Mutating a nanobody against an NtrC family response regulator

The target is a DNA-binding NtrC family response regulator from Hyphomicrobiales, possibly just one domain of it.

Target sequence: MAPFRVLILEDDAILALDLATIVCCWTDADVTSCRSVAQARRALSGGFDFALLDVDVQDGKSYEFARSLKDRSLPFAFVSGSDADDAPDELRDAAFISKPYDQRAIERLVAANAGARRHP

Starting nanobody, numbered sequentially along the chain: QVQLQESGGGLVQAGGSLRLSCAASGSISNIITMGWYRQAPGKQRELVAAITSDGSTNYANSVKGRFTISRDNAANTVYLQMNSLKPEDTAVYYCNVMLQLDETRFRGYWGQGTQVTVSS

The two are predicted to dock like this:
């Protein structure tokens, strides 16, 4: 069975590890954790089923990267301390989890997207 | 590839104790997190306890003060000491580990589960 491949964009190492732990503990997953938009863009060629994106990371905002995920029909959600209403209009419908987040909210989101993807 | 072998489950009377063990073997690089989850019939899987490589622990509220997680890093083994067991602790207990494959990659593995039954 192919693992659920998840990209995490988060530049706080403690939070990135926490998110990776939640994902790996809720589903059979292969997680790639990136600290910058530039790193995430390079990793994208590896193929992913879902992404969790902080809005503000060390090299800027992730909105443009999120648009590229939307263009590829790659599901994603924001996990951020930024205001969801600050997102560009075309991204306002994206799932958004505010920091500090509830672990169960992340678990539900992962489960929903892993279940929808189960087609190996 | 990594294999997880759980042991220590069984039938015990309320108020009793059990100690679960989970040994990881195979292509082991860097185990960041080891933990125990449980699932009772008709319920969702829930975290029981987790321990990181630096020794930090996290417990479900329902088990705090009764259960203790520990790890032996040299043996790649995690333990769960379960004291003052209650019938509501009855469940299949699963071991989970998260490995860091490289700077950005993480992979989770699950054991097959071990049954714990607490009779009144």
């Amino acid at each position: 069975m192919a693992p659920f491949r998840v990209l995490i964009l988060e530049d706080d190492a403690i939070l990135a590890l926490d998110l990776a732990t939640i994902v790996c503990c809720w589903t059979d997953a292969d997680v790639t954790s990136c600290r910058s938009v530039a790193q995430a863009r390079r990793a994208l060629s590896g193929g992913f089923d879902f992404a969790l994106l902080d809005v503000d990371v060390q090299d800027g905002k992730s909105y443009e990267f999120a648009r590229s995920l939307k263009d590829r029909s790659l599901p994603f959600a924001f996990v951020s301390g930024s205001d969801a209403d600050d997102a560009p209009d075309e991204l306002r419908d994206a799932a958004f989890i505010s920091k500090p987040y509830d672990q169960r909210a992340i678990e539900r989101l992962v489960a929903a997207n892993a279940g929808a993807r189960r087609h190996p | 590839q990594v294999q997880l072998q759980e042991s220590g489950g069984g039938l015990v009377q309320a108020g009793g104790s059990l100690r679960l063990s989970c040994a990881a073997s195979g292509s082991i690089s860097n185990i960041i997190t080891m933990g125990w989850y449980r699932q009772a019939p008709g319920k969702q899987r829930e975290l029981v306890a987790a321990i990181t490589s630096d020794g930090s622990t996290n417990y479900a509220n329902s088990v705090k003060g009764r259960f203790t997680i520990s790890r032996d890093n040299a043996a790649n083994t995690v333990y769960l000491q379960m004291n003052s067991l209650k019938p509501e602790d009855t469940a299949v207990y699963y071991c989970n580990v998260m490995l860091q494959l490289d700077e950005t990659r993480f992979r989770g593995y699950w054991g097959q589960g071990t049954q714990v039954t607490v009779s009144s």

Every structure and binding outcome here comes from prediction rather than measurement.

Trial 1 changes E to L at position 103 and T to V at 104, in the binder's CDR3 loop. E103 forms a salt bridge with target R35, while T104 rests against target S33 and pairs with its backbone. Predicted binding deteriorates, and the variant has no reliable placement. Leucine cannot form the salt bridge, which may contribute.

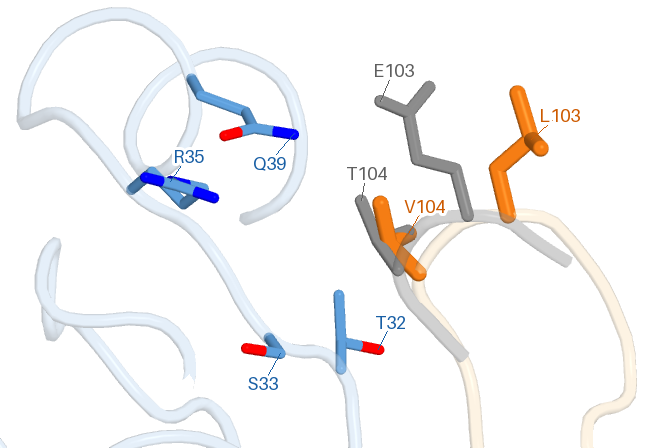
E103L and T104V near target S33 and R35, with old side chains gray, new ones orange and target residues blue. Only one of the repeated predictions is pictured each time, with dashes for its possible hydrogen bonds; the discussion ignores those that don't recur across predictions.

Trial 2 changes I to L at position 32 in CDR1 and M to V at 98 in CDR3. I32 grazes target L17, and M98 lies against A20, T21 and C24 on a target helix. Benchmarked against the incumbent, still the starting design, the variant ranks about equally for predicted binding and is not kept. L32 still grazes L17, while V98 reaches only C24, so methionine's full length seems dispensable.

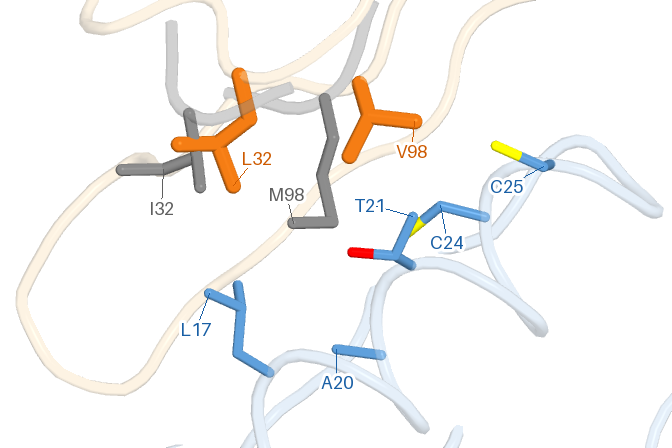
M98V and I32L beside target L17, A20, T21 and C24.

Trial 3 changes R to T at position 105 and R to P at 107. These CDR3 arginines lean on T32 and D30, respectively, along a target strand. Predicted binding is far worse than the incumbent's, with no convincing complex. Removing positive charge near D30 may hurt, as may proline's constraint on the backbone.

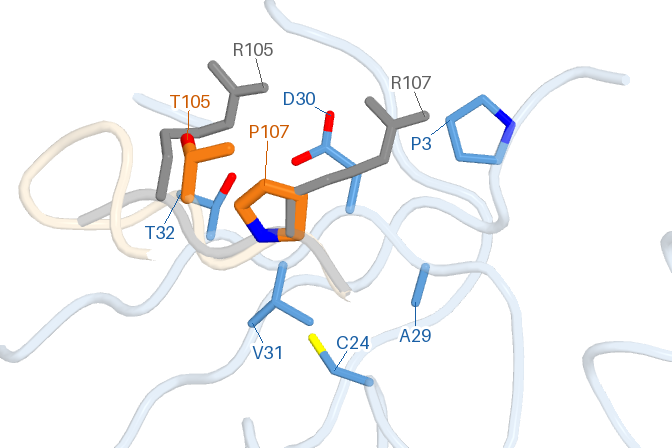
R107P and R105T, overlaid on the earlier design's pose, near target D30 and T32.

Trial 4 changes I to Y at position 32, T to P at 104 and R to F at 107. The old residues touch target L17 (lightly), S33 and D30, respectively. Modelled binding deteriorates sharply, and the pose is uncertain. Proline has no backbone NH and could disturb the pairing with S33, though either aromatic might share the blame.

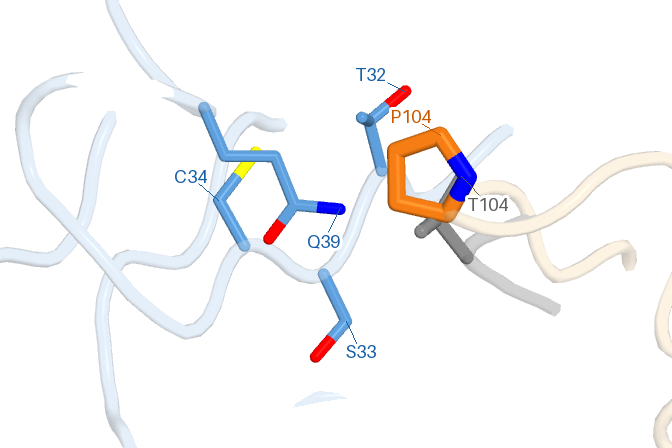
T104P near target T32, S33 and C34.

Trial 5 changes N to Y at position 96, R to S at 105 and R to Y at 107. N96, at the base of CDR3, sits against target C25, and the arginines meet T32 and D30. The variant ranks far below the incumbent for predicted binding and finds no dependable pose. Losing both arginines is again a possible cause, as is the extra bulk at 96.

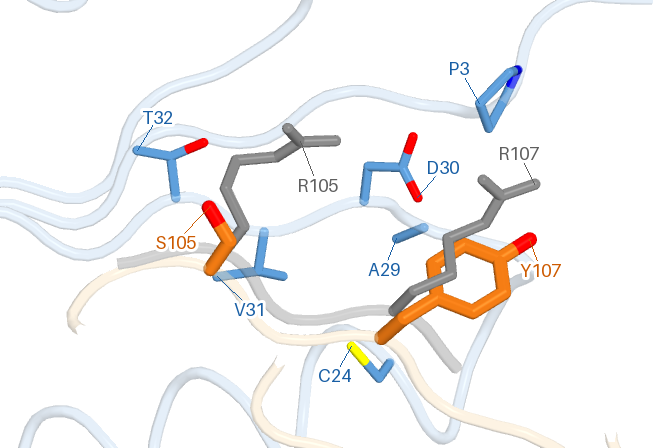
R107Y and R105S near target D30, V31 and T32.

Trial 6 changes I to L at position 32, which brushes target L17, and R to F at 105, which lies on target T32. Predicted binding is worse than the incumbent's, with no trustworthy placement. Because I32L was tolerated in trial 2, suspicion falls on R105F. A phenyl ring probably suits the polar surface of D30 and T32 less well than arginine does.

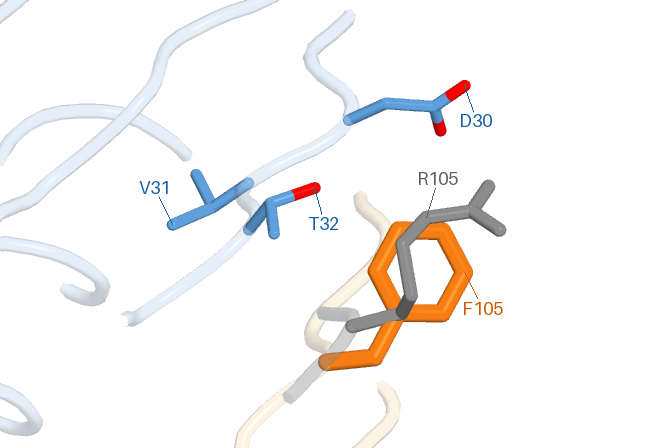
R105F beside target D30, V31 and T32.

Trial 7 changes E to K at position 103 and F to R at 106. E103 pairs with target R35. F106 nestles among target L17, A20, V31 and S33 and hydrogen-bonds to V31, backbone to backbone. Computed binding deteriorates, leaving no settled pose. Both changes look unfavorable, since lysine would face a like charge and arginine would bring a charge into a mostly hydrophobic patch.

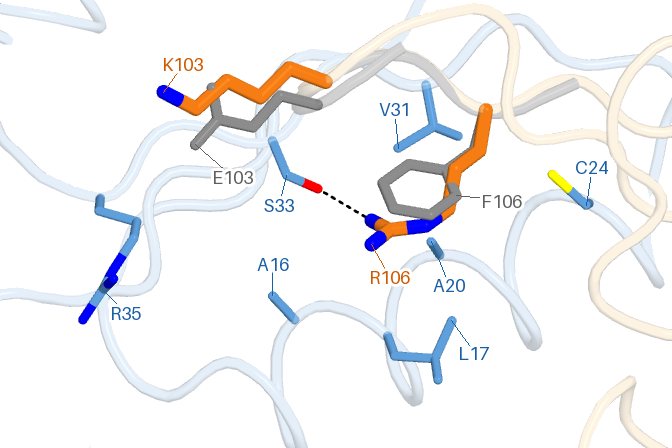
F106R and E103K with target L17, A20, V31 and R35.

Trial 8 changes M to E at position 34 in CDR1 and Q to R at 100 in CDR3. Neither old residue touches the target consistently. The variant ranks higher for predicted binding and becomes the incumbent, carrying both mutations forward. The new residues make no lasting contact either, and F106 stops leaning on target S33, so the contacts do not explain the gain.

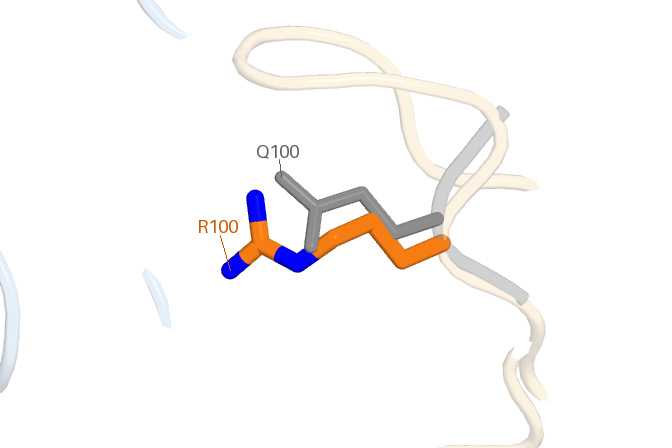
Q100R, with no target residue close enough to draw.

Trial 9 changes T to D at position 104, F to W at 106 and R to L at 107. T104 pairs with target S33, and F106 with V31 while covering the hydrophobic patch. R107 now touches target P3 and D30 and hydrogen-bonds to the backbone of A29. Predicted binding is on par with that of the incumbent, which stays. Both backbone pairings survive, D104 adds a salt bridge to R35, W106 also reaches S33, and L107 keeps only D30. Meanwhile, binder R105 leaves T32 and nears the like charge of target R5, so gains and losses may cancel.

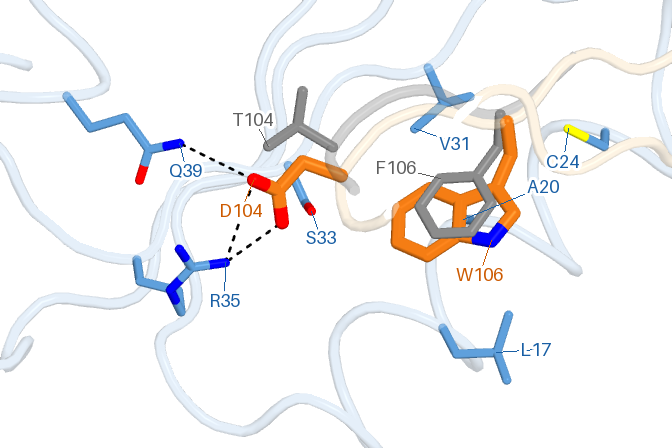
F106W and T104D with target L17, A20, V31, S33 and R35.

Trial 10 changes T to L at position 33, M to L at 98 and G to T at 108. T33 in CDR1 has no regular contact, M98 lies on the target helix, and G108 in CDR3 hydrogen-bonds to target A29, backbone to backbone. Predicted binding deteriorates badly, with no credible complex. A branched side chain at 108 may obstruct that close approach, though this trial cannot separate the mutations.

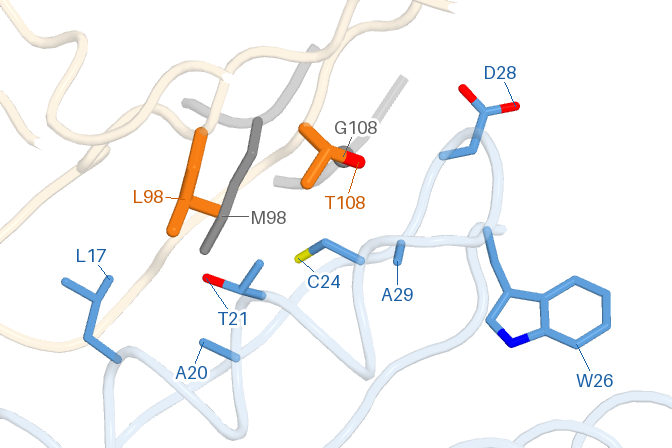
M98L and G108T near target A20, T21, C24 and A29.

Trial 11 changes T to K at position 33, N to D at 96 and G to F at 108. T33 stands clear of the target, N96 now hydrogen-bonds to the backbone of target C24, and G108 pairs with A29. The variant ranks far lower for modelled binding and cannot be placed reliably. Aspartate lacks asparagine's hydrogen-bond donor, and phenylalanine may not fit where glycine sat.

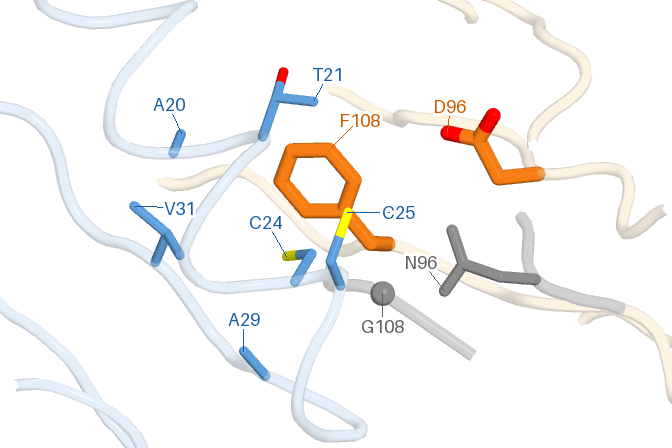
G108F and N96D near target C24, C25 and A29.

Trial 12 changes M to L at position 98, against target A20, T21 and C24, and G to W at 108, the partner of target A29. Predicted binding is far worse than the incumbent's, and the pose is unresolved. Since valine was tolerated at 98, crowding by tryptophan seems the likelier cause, although leucine is not cleared.

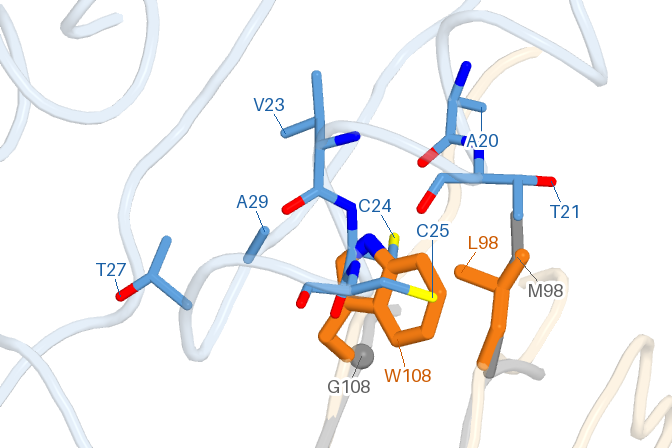
G108W and M98L, overlaid on the earlier design's pose, near target T21, C24 and A29.

Trial 13 changes F to V at position 106, R to Y at 107 and G to F at 108. This stretch runs along target A29 to V31, with F106 also reaching L17 and A20. Computed binding deteriorates steeply, and no clear pose emerges. Valine probably underfills the hydrophobic patch, while a ring at 108 may push the backbones apart.

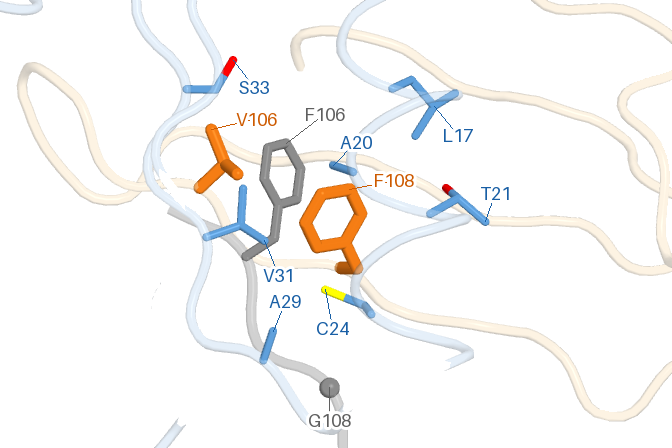
F106V and G108F with target L17, A20, A29 and V31.

Trial 14 changes I to V at position 31 in CDR1 and D to S at 102 in CDR3, neither of which holds a stable contact. The variant ranks above the incumbent for predicted binding, and both mutations are kept. The new residues also stay off the target, and framework Y37 loses its contact with target C25. Nothing in these contacts accounts for the improvement.

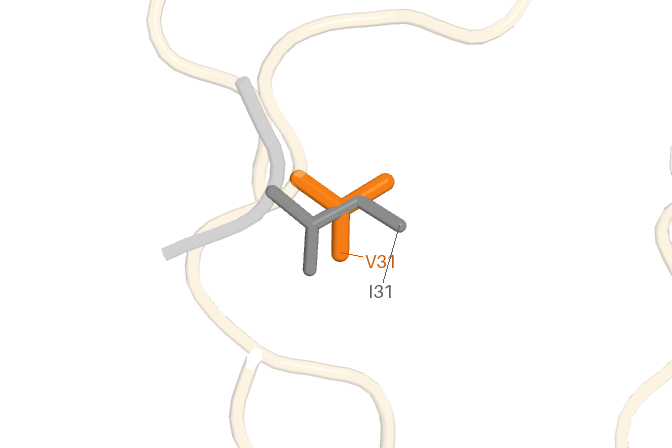
I31V, with no target residue near enough to show.

Trial 15 changes R to K at position 100, F to P at 106 and R to F at 107. R100 skims target L17, F106 covers the patch and pairs with V31, and R107 touches P3, A29 and D30. Predicted binding is far worse than the incumbent's, with no convincing placement. Proline at 106 removes both the aromatic ring and the backbone NH, making it a strong suspect.

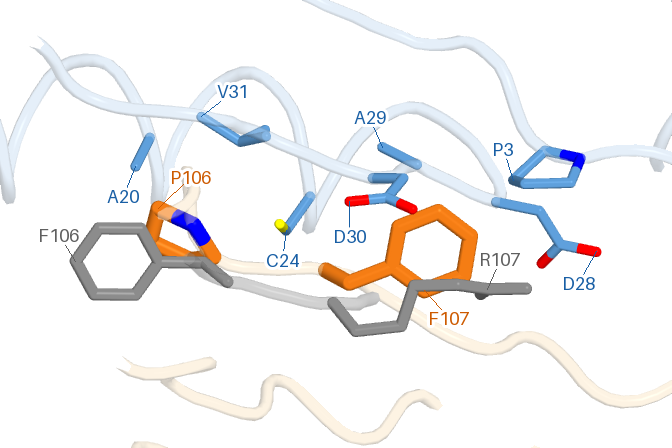
F106P and R107F, overlaid on the earlier design's pose, near target A20, D30 and V31.

Trial 16 changes N to Y at position 96, M to T at 98 and T to N at 104. N96 bonds to the backbone of target C24, M98 spans A20, T21 and C24, and T104 pairs with S33. Modelled binding deteriorates. Y96 trades the hydrogen bond for packing against C25, which binder Y37 also touches again, and T98 reaches only C24. N104 keeps the pairing and adds hydrogen bonding and packing at S33, apparently too little to offset the losses on the helix.

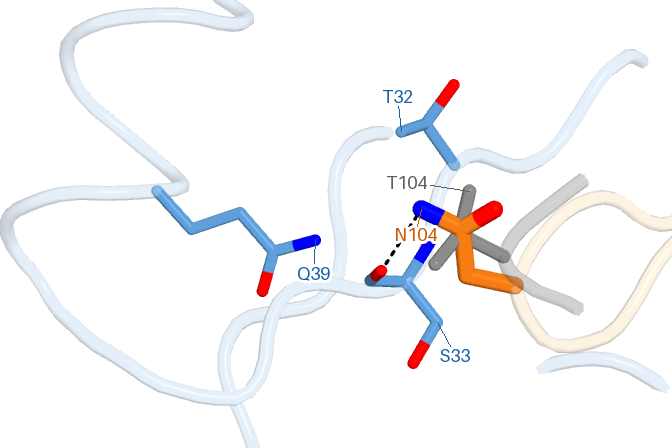
T104N beside target T32, S33 and Q39.

Trial 17 changes S to V at position 29 and T to L at 33 in CDR1, and L to D at 99 in CDR3. None of the old residues has a persistent target contact. The variant ranks higher for predicted binding and becomes the incumbent. Only L33 reaches the target, brushing T21 and C25. That slight hydrophobic contact may help, but it cannot be credited alone. Its presence here also suggests that T33L was not the main problem in trial 10.

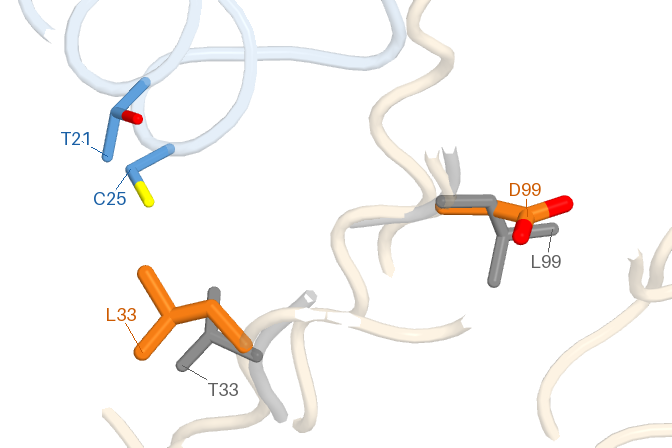
T33L and L99D, with target T21 and C25.

Trial 18 changes L to I at position 33, T to N at 104 and R to Y at 105. L33 grazes target T21 and C25, and T104 pairs with S33. R105 now forms a salt bridge with D30, and both hydrogen-bonds to and rests on T32. Predicted binding is far worse than the incumbent's. I33 slips off the helix, N104 retains the backbone pairing, and Y105 merely lies against T32. Losing arginine's polar interactions is a plausible cause, consistent with the other replacements at 105.

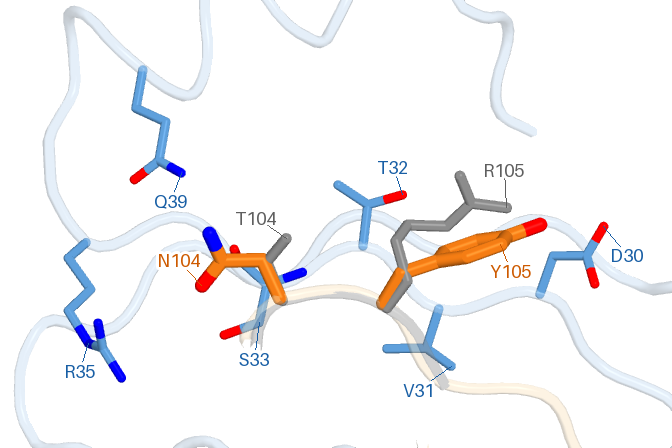
T104N and R105Y along target D30, T32 and S33.

Trial 19 changes S to G at position 53 in CDR2, and R to L at 107 and Y to L at 109 in CDR3. S53 stays off the target, R107 rests on target D30 and bonds to the backbone of A29, and Y109 grazes D28. Predicted binding improves, and all three mutations are kept. G53 remains out of contact, L107 keeps D30 without the hydrogen bond, and L109 still grazes D28, while R105 stops resting on T32. These contacts do not explain the gain, but arginine appears unnecessary at 107.

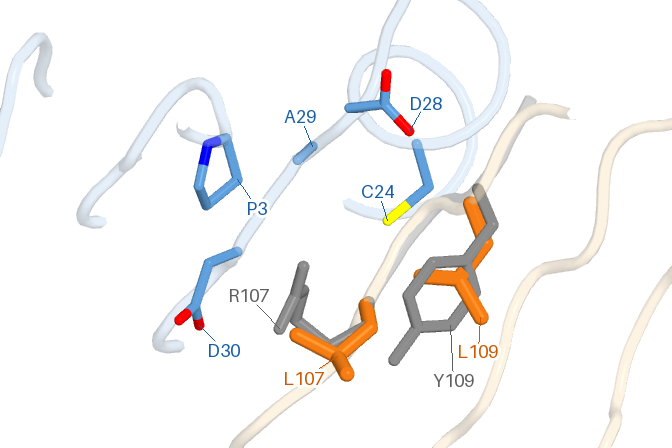
R107L and Y109L near target D28, A29 and D30.

This variant is the best design overall, with a confidently modelled interface and far better predicted binding than the start. It carries S29V, I31V, T33L, M34E, S53G, L99D, Q100R, D102S, R107L and Y109L.

Final sequence: QVQLQESGGGLVQAGGSLRLSCAASGSIVNVILEGWYRQAPGKQRELVAAITGDGSTNYANSVKGRFTISRDNAANTVYLQMNSLKPEDTAVYYCNVMDRLSETRFLGLWGQGTQVTVSS

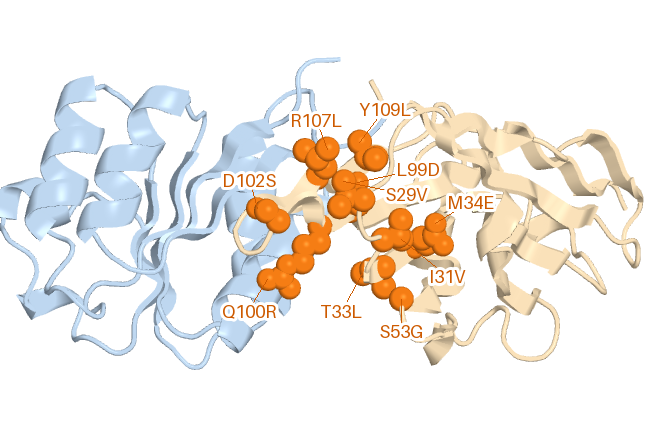
The final complex, with the target pale blue, the binder pale orange and side chains that differ from the start as orange spheres.

The predictions favor a CDR3 that runs alongside the target's strand, with binder positions 104, 106 and 108 pairing with the backbones of target S33, V31 and A29. Position 104 does well with threonine and appears to tolerate aspartate. Position 105 wants arginine, for target D30. Position 106 wants a large aromatic against target L17, A20 and V31, while 107 accepts arginine or leucine, and 108 favors glycine.

On the target helix, the predictions favor binder N96 for its hydrogen bond to C24, and methionine or perhaps valine at 98. The framework contributes too: W110 lies across target C25 to D28, and R45 bonds to the backbone of W26 and touches H119 and P120.

The changes to avoid, all seen only alongside other mutations, are proline in the paired stretch, aromatics at 107, larger residues at 108, non-aromatics at 106, and replacement of N96, E103 or R105. The predicted gains come instead from groups of mutations mostly at or beyond the rim of the interface, with the backbone pairing left intact.